The target is an IS110 family transposase from *Methyloglobulus* sp.

Target sequence: MIMANKQLKNTIPEAKPTLFAGIDVDAEELILVIRKNGKPFDPQKFANTPADRARLARKLTKLPGIIVCLEATGVYHFDLALALHDAGVLLMVINPKASHNFAKVLMKNSKTDAVDADTLAEYAARMDFVAWTRPSDEKLALRSFA

Starting minibinder sequence: QSPLDYMPPEQREYTLKAWPAIAYIEKFLEENGITDVKERLKYGKIFFKKFGFDDEEIEALLINLQ

Co-folded model of the target and the binder:
């Protein structure tokens, strides 16, 4: 399909993730910040709805090798985490204590949704990847009846 | 352990196709002294299309040239 994969691989240096994202999640809004080569892009807003979670997941699947970080915020992050994971996006979900301690290391003095999303993007860029463990469909079904 | 090991096969295949394409385009831009963002995106669109990426993929991939 145009260029031979073998020829292309032979001329390309070793590739590593260069795109990292953080998503700040609340009940109604998702704020996405993408970082490339240590620089953040402008924040992007999505609704925390099934349609917009799917749209965001599709967008992220087109960004090759992107690593995404969320904060575990009780219930509001969970539907997004499922949508991202099930779409094949590389996802980390960190607890609020880890997020808070990391923000202190970065000397963050302001807490806005965009700053919080950018902090999570920096976490993804600087920390080792630890894949989020998705609950099984059986476990999810049991939680619905609890 | 590489993040690639955590990808579903379709995402891994896409990434392994896209990363070399990006590297090829960056090399072309560097060798020809092309530094203006608008020019970089213009050539990026041309090359990604020739490499067989669709319009939705190209729009996303252009972030790598900015």
């Amino acid at each position: 399909m145009i260029m031979a994969n073998k020829q292309l691989k032979n001329t390309i240096p070793e590739a590593k993730p260069t795109l990292f994202a953080g998503i700040d999640v609340d009940a109604e809004e998702l704020i996405l910040v993408i970082r490339k080569n240590g620089k953040p892009f402008d924040p992007q807003k999505f609704a925390n709805t099934p349609a917009d979670r799917a749209r965001l997941a599709r967008k992220l699947t087109k960004l090759p090798g992107i690593i995404v970080c969320l904060e575990a915020t009780g219930v509001y992050h969970f539907d997004l985490a499922l949508a991202l994971h099930d779409a094949g996006v590389l996802l980390m979900v960190i607890n609020p204590k880890a997020s808070h301690n990391f923000a202190k290391v970065l000397m963050k003095n302001s807490k806005t949704d965009a700053v919080d999303a950018d902090t999570l993007a920096e976490y993804a860029a600087r920390m080792d990847f630890v894949a989020w463990t998705r609950p099984s469909d059986e476990k999810l079904a049991l939680r619905s009846f609890a | 352990q590489s993040p690639l090991d955590y990808m579903p096969p379709e995402q891994r295949e896409y990434t392994l196709k896209a990363w070399p394409a990006i590297a090829y385009i960056e090399k072309f831009l560097e060798e020809n002294g092309i530094t203006d963002v608008k020019e970089r995106l213009k050539y990026g669109k041309i090359f990604f299309k020739k490499f067989g990426f669709d319009d939705e993929e190209i729009e996303a991939l252009l972030i790598n040239l900015q």

Everything said here about structures and binding comes from computational prediction, with nothing measured.

## Position 66

Gln66→Asp, at the binder's C-terminus, scores level with the starting design, which remains the reference. Both side chains rest against target Phe41, and the aspartate variant adds a backbone hydrogen bond to target Lys36. A bond at a chain end, which is often mobile, may be worth little.

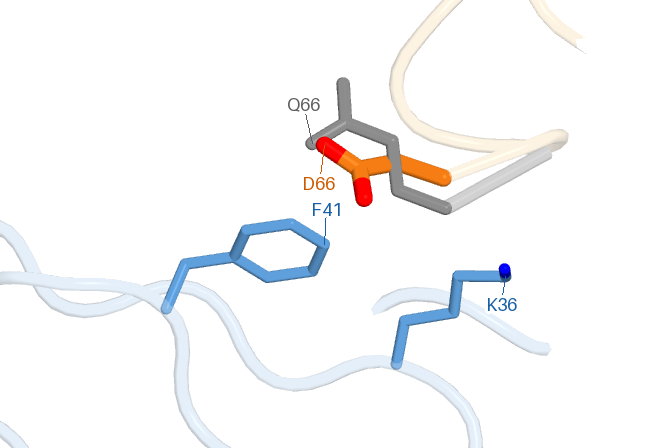
Gln66→Asp beside Lys36 and Phe41, with the old side chain gray, the new one orange and target residues blue. These views use one predicted model apiece and draw its polar contacts as dashes; the description keeps to bonds found in a majority of the models.

## Positions 20 and 61

Pro20→Ala/Leu61→Trp scores far below the reference. In the binder's first helix, Ala20 keeps the proline's contact with target Leu8 and adds Ile12. In the third, Trp61 still meets target Pro64, reaches Leu63 and hydrogen-bonds to the Lys62 backbone. However, binder Gln11, Glu57 and Ile63 each lose a contact, so the bulky indole may disturb its neighbors, although neither replacement is isolated.

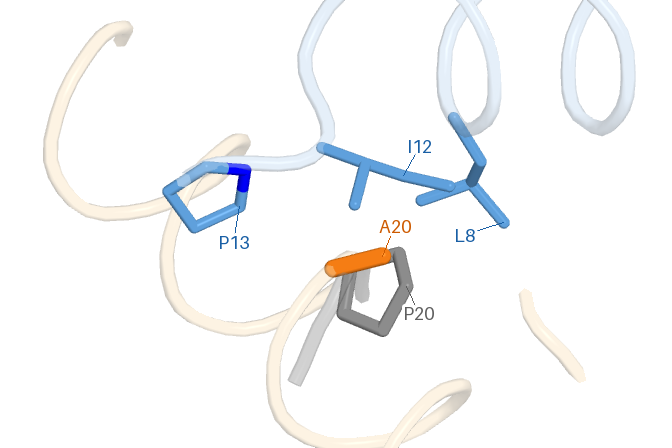
Pro20→Ala with target Leu8, Ile12 and Pro13.

## Positions 57 and 61

Glu57→Lys/Leu61→Phe is computed to be strongly unfavorable. Binder Glu57 lies against target Lys62 and binder Leu61 against target Pro64, and neither new side chain keeps a stable contact. A lysine facing a lysine invites repulsion, and a rigid ring may not fit where leucine does. Either could account for the loss.

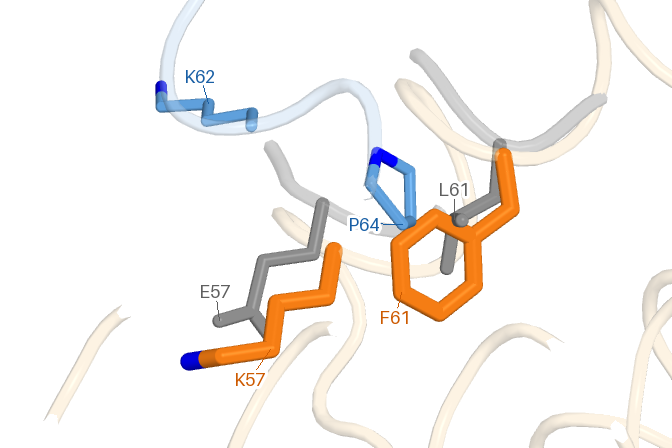
Glu57→Lys/Leu61→Phe near target Lys62 and Pro64.

## Position 14

On its own, Tyr14→Arg scores far below the reference. This first-helix tyrosine lies against target Lys62 and Pro64 and hydrogen-bonds to the Lys62 backbone, whereas arginine only grazes Thr61 and Pro64. Binder Gln11 also trades its bond to the target's Thr61 backbone for one to Ala87, and binder Trp19 loses packing against target Pro64. The ring probably provides a fit that a flexible, positive side chain cannot reproduce.

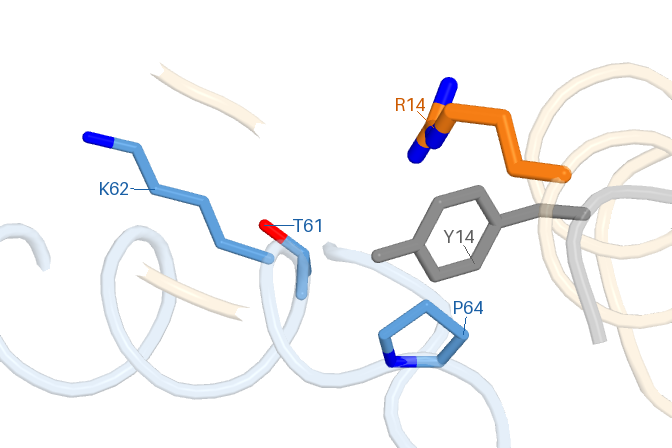
Tyr14→Arg with target Thr61, Lys62 and Pro64.

## Positions 14 and 19

With Tyr14→Asp/Trp19→Val, the variant falls far below the reference. Binder Trp19 normally spans two target loops, touching Ala15, Lys16 and Pro17 in one and Pro64 and Gly65 in the other, with a hydrogen bond to the Pro64 backbone. The variant cannot be placed reliably on the target, so its contacts are unknown. Removing both aromatic rings plausibly strips out the center of the interface.

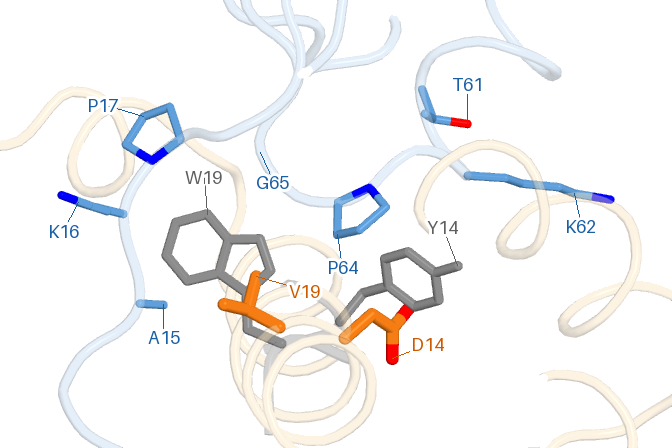
Tyr14→Asp/Trp19→Val with target Ala15 to Pro17, Thr61, Lys62, Pro64 and Gly65.

## Position 8

Pro8→Met, in the loop before the binder's first helix, is computed to be unfavorable. Proline sits against target Gly88, which methionine hardly reaches, and binder Gln11 loses its contact there too. Proline restricts the backbone and may hold this loop in a shape that suits the target.

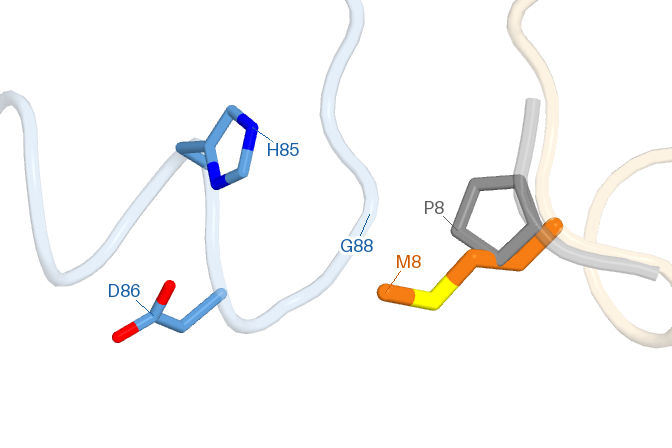
Pro8→Met near target His85, Asp86 and Gly88.

## Positions 57 and 64

Glu57→Gln/Asn64→Thr scores above the reference and takes its place. Both residues belong to the binder's third helix. Gln57 only brushes target Lys62, which binder Glu56 now contacts, and Thr64 keeps the asparagine's backbone hydrogen bond to target Lys36. Binder Ile63 gains target Leu63 but loses Ile34, and binder Gln11 leaves Gly88. These shifts do not clearly explain the gain or assign it to either replacement.

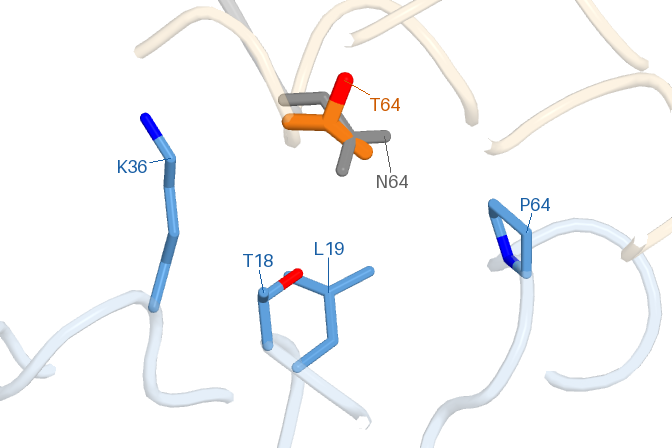
Asn64→Thr with target Thr18, Leu19, Lys36 and Pro64.

## Positions 21 and 61

Ala21→Tyr/Leu61→Phe lands far below the new reference. Binder Tyr21 makes fuller contact with target Leu8 than alanine does, and this time Phe61 stays against target Pro64. Yet binder Tyr14, Ile63 and Gln66 lose contact with target Pro64, Leu63 and Phe41, respectively. The added bulk may shift the helices, and a pattern is emerging of poor results whenever Leu61 is replaced.

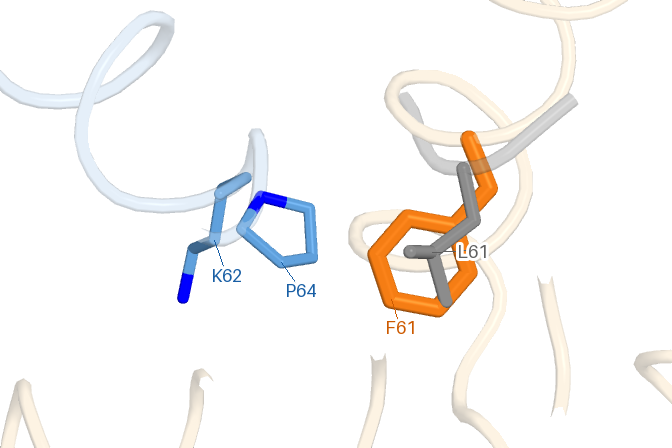
Leu61→Phe beside target Lys62 and Pro64.

## Positions 21 and 60

The variant Ala21→Leu/Ala60→Asn is computed to be highly unfavorable. Binder Leu21, like alanine, is only marginally in contact with target Leu8. Asn60 keeps the alanine's contact with target Lys62 but loses Leu63, and the bond from binder Gln11 to the target's Thr61 backbone disappears. Asparagine is a poor helix former and position 21 may have little room, but the two effects cannot be separated.

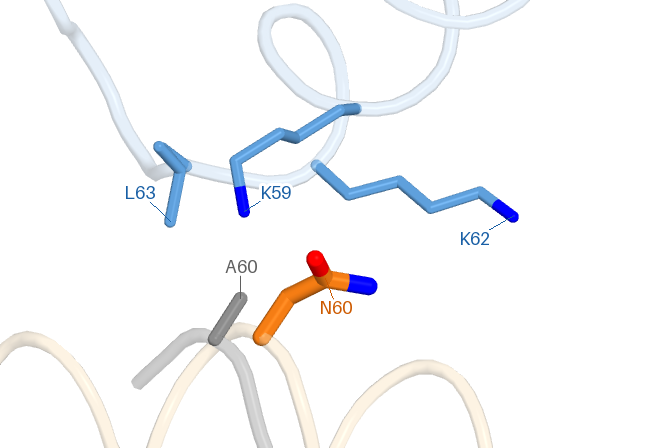
Ala60→Asn with target Lys59, Lys62 and Leu63.

## Positions 3 and 56

Pro3→Ala/Glu56→Val also scores far below the reference. In the binder's N-terminal loop, Pro3 rests on target Ile67, while alanine merely skims Leu90 and Phe129. Binder Val56 still touches target Lys62 but cannot form the glutamate's salt bridge. A hydrophobic contact and a charge pair go together, and either may matter.

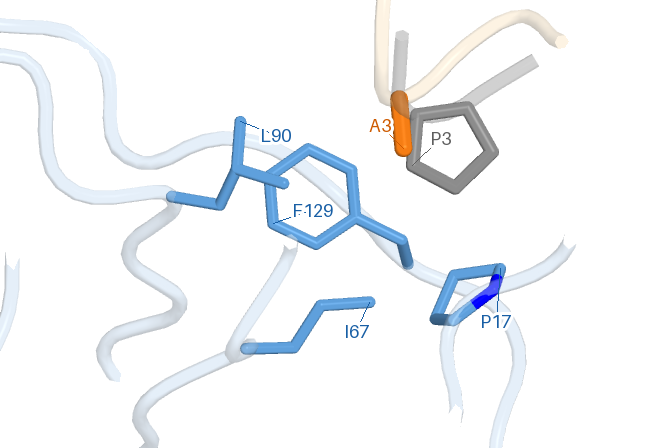
Pro3→Ala with target Pro17, Ile67, Leu90 and Phe129.

## Position 51

Phe51→Leu leaves the outcome essentially unchanged, and the reference stays. From the binder's second helix, phenylalanine reaches target Ala4 and Leu8, whereas leucine makes no lasting contact. The ring's contact with the target's N-terminal segment therefore seems to contribute little.

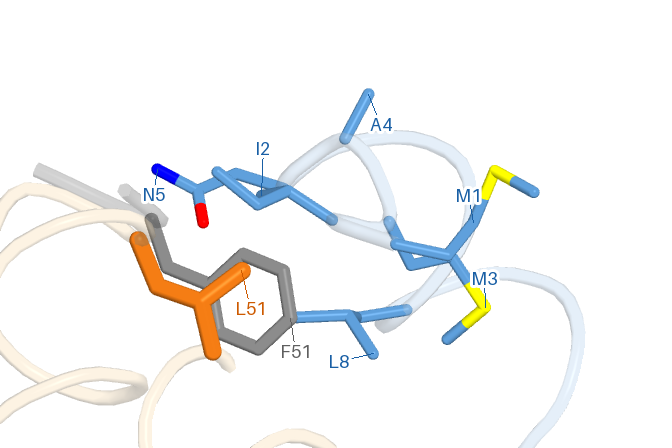
Phe51→Leu near target Met1 to Asn5 and Leu8.

## Positions 51 and 61

Phe51→Met/Leu61→Lys is computed to be very unfavorable. Binder Met51 loses target Ala4 and Leu8, just as leucine does without penalty, so suspicion falls on Lys61. It still touches target Pro64, but it brings a charge to a hydrophobic contact close to target Lys62, and binder Ile63 loses target Leu63. Methionine is not tested alone, so this remains an inference.

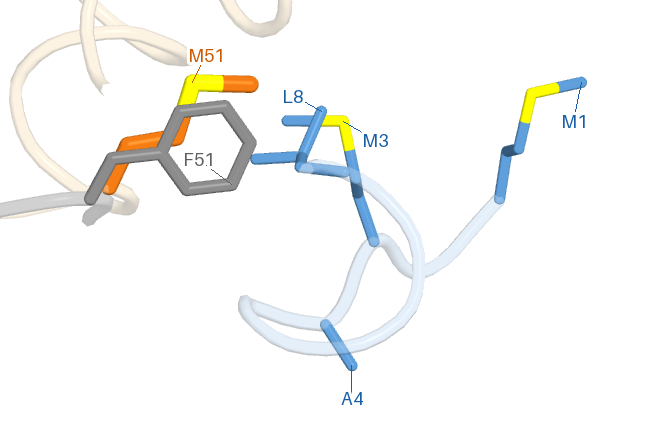
Phe51→Met near target Met1, Met3, Ala4 and Leu8.

## Positions 18 and 52

Together, Ala18→Ile/Gly52→Phe score far below the reference. Binder Ile18 touches target Pro64 as alanine does, but its neighbors give way: Gln11 loses its bond to the Thr61 backbone, Tyr14 leaves Pro64 and Trp19 leaves Gly65. The branched side chain may wedge the first helix away from this loop. Phe52 loses the glycine's faint contact with target Met1 and could also strain the binder loop it occupies.

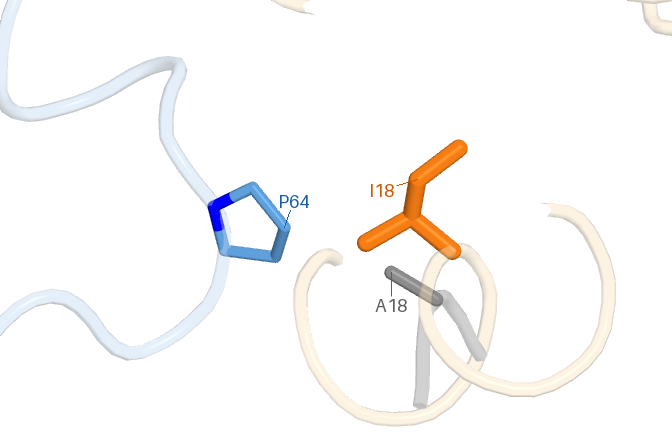
Ala18→Ile against target Pro64.

## Position 20

Pro20→Gly scores above the reference and is carried forward. Proline lies against target Leu8, while glycine makes only light contact with Leu8, Thr11 and Ile12. Binder Gln57 now settles against target Lys62 and binder Thr64 against target Pro64, although Tyr14 loses that proline. Removing the ring may relieve crowding or strain in the first helix and let the binder seat differently.

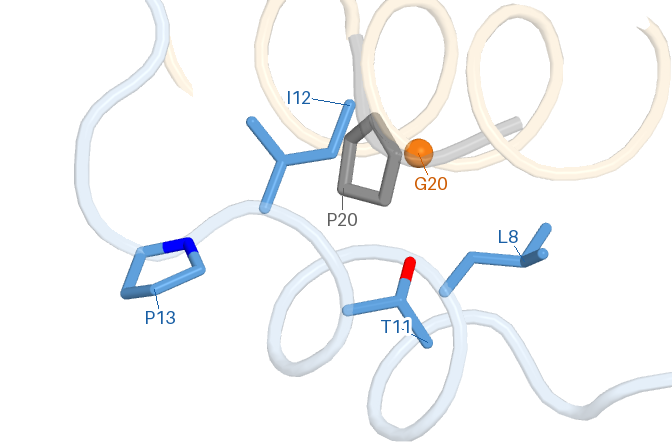
Pro20→Gly with target Leu8, Thr11, Ile12 and Pro13.

## Position 23

Ala23→Ser makes no appreciable difference and is not kept. This first-helix alanine has no consistent partner on the target, and serine just brushes target Thr11. The position appears to lie at the rim, where either small side chain will do.

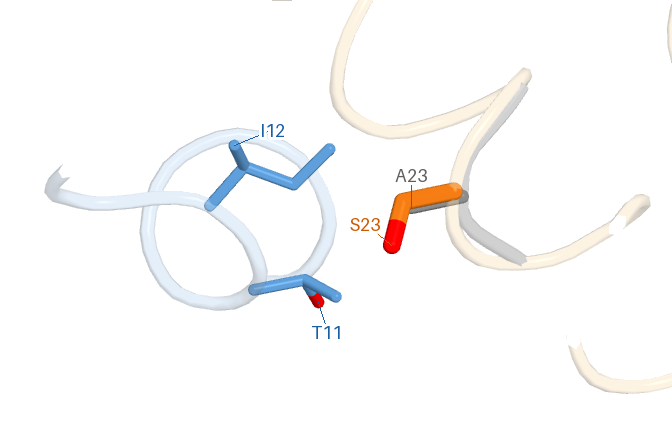
Ala23→Ser near target Thr11 and Ile12.

## Positions 20 and 64

Gly20→Ala/Thr64→Pro is computed to be unfavorable. Binder Ala20 restores a firmer contact with target Leu8. The binder's new proline keeps the backbone hydrogen bond to target Lys36 but lies against Leu19 instead of the target's Pro64, and binder Arg40 comes near the like charge of Lys36. That repulsion, a distorted helix end or renewed crowding at position 20 could each contribute.

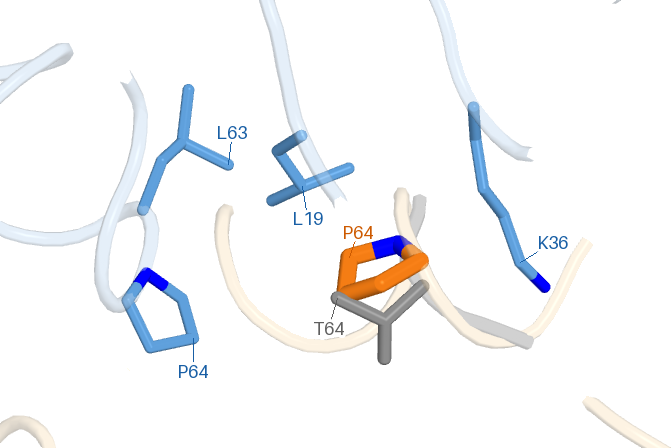
Thr64→Pro with target Leu19, Lys36, Leu63 and Pro64.

## Positions 16 and 60

Leu16→Glu/Ala60→Gln scores about even with the reference, which is retained. Binder Glu16 gives up the leucine's contact with target Lys9 and forms no salt bridge in return. Gln60 keeps target Lys62 and Leu63 and adds a hydrogen bond to Lys59, while binder Glu56 loses its salt bridge to Lys62. Gains and losses may cancel, but position 60 can evidently accommodate a larger residue.

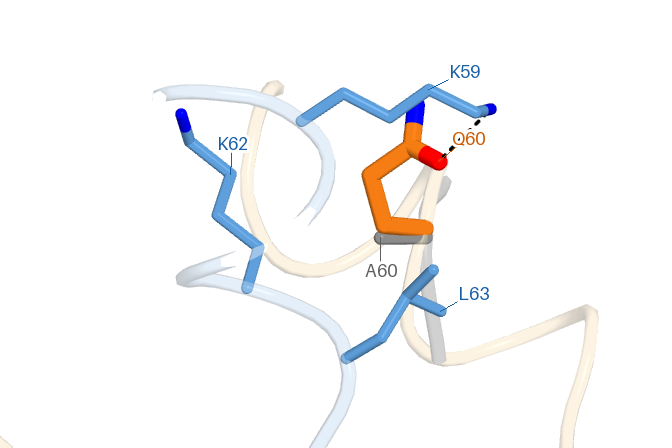
Ala60→Gln with target Lys59, Lys62 and Leu63.

## The final design

The best design carries Pro20→Gly/Glu57→Gln/Asn64→Thr. It scores far above the starting design, and its interface is predicted with confidence.

Final sequence: QSPLDYMPPEQREYTLKAWGAIAYIEKFLEENGITDVKERLKYGKIFFKKFGFDDEQIEALLITLQ

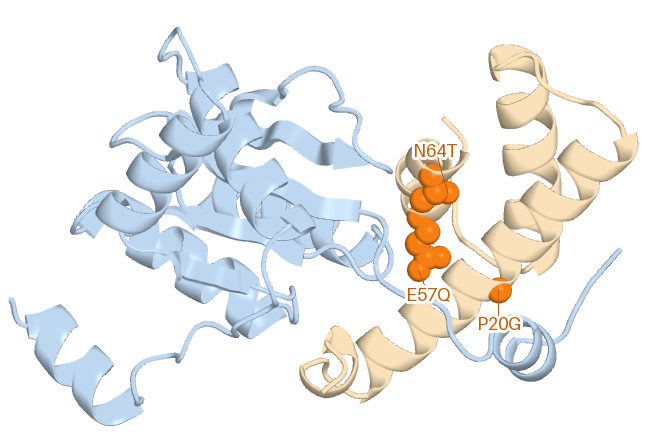
The final complex, with the target pale blue, the binder pale orange and the side chains that differ from the start as orange spheres.

## What the target wants

The predictions favor a close fit around the target's Thr61 to Gly65 segment. Binder Gln11, Tyr14 and Trp19 hydrogen-bond to its backbone, while Ala18 and Leu61 lie against its Pro64. The case for tyrosine at 14 is the most direct, since arginine alone is strongly unfavorable. A large aromatic at 19, a small residue at 18 and leucine at 61 also look preferable, though these are only replaced in pairs. Every variant with an aromatic or lysine at 61 fares much worse.

Around this center, the predictions favor binder Pro8 against target Gly88, glycine at 20 facing target Leu8, and Gln57 together with Thr64. Pro3 and Glu56 are worth keeping, although their separate contributions are unresolved. Positions 23, 51 and 66 tolerate the replacements tried, as do 16 and 60 when changed together to glutamate and glutamine.

The things to avoid are positive charge near target Lys62 and, more tentatively, extra bulk at binder positions 18, 21 and 61. A new contact is a poor guide by itself, because several variants that gain one lose others nearby and are predicted to bind less well.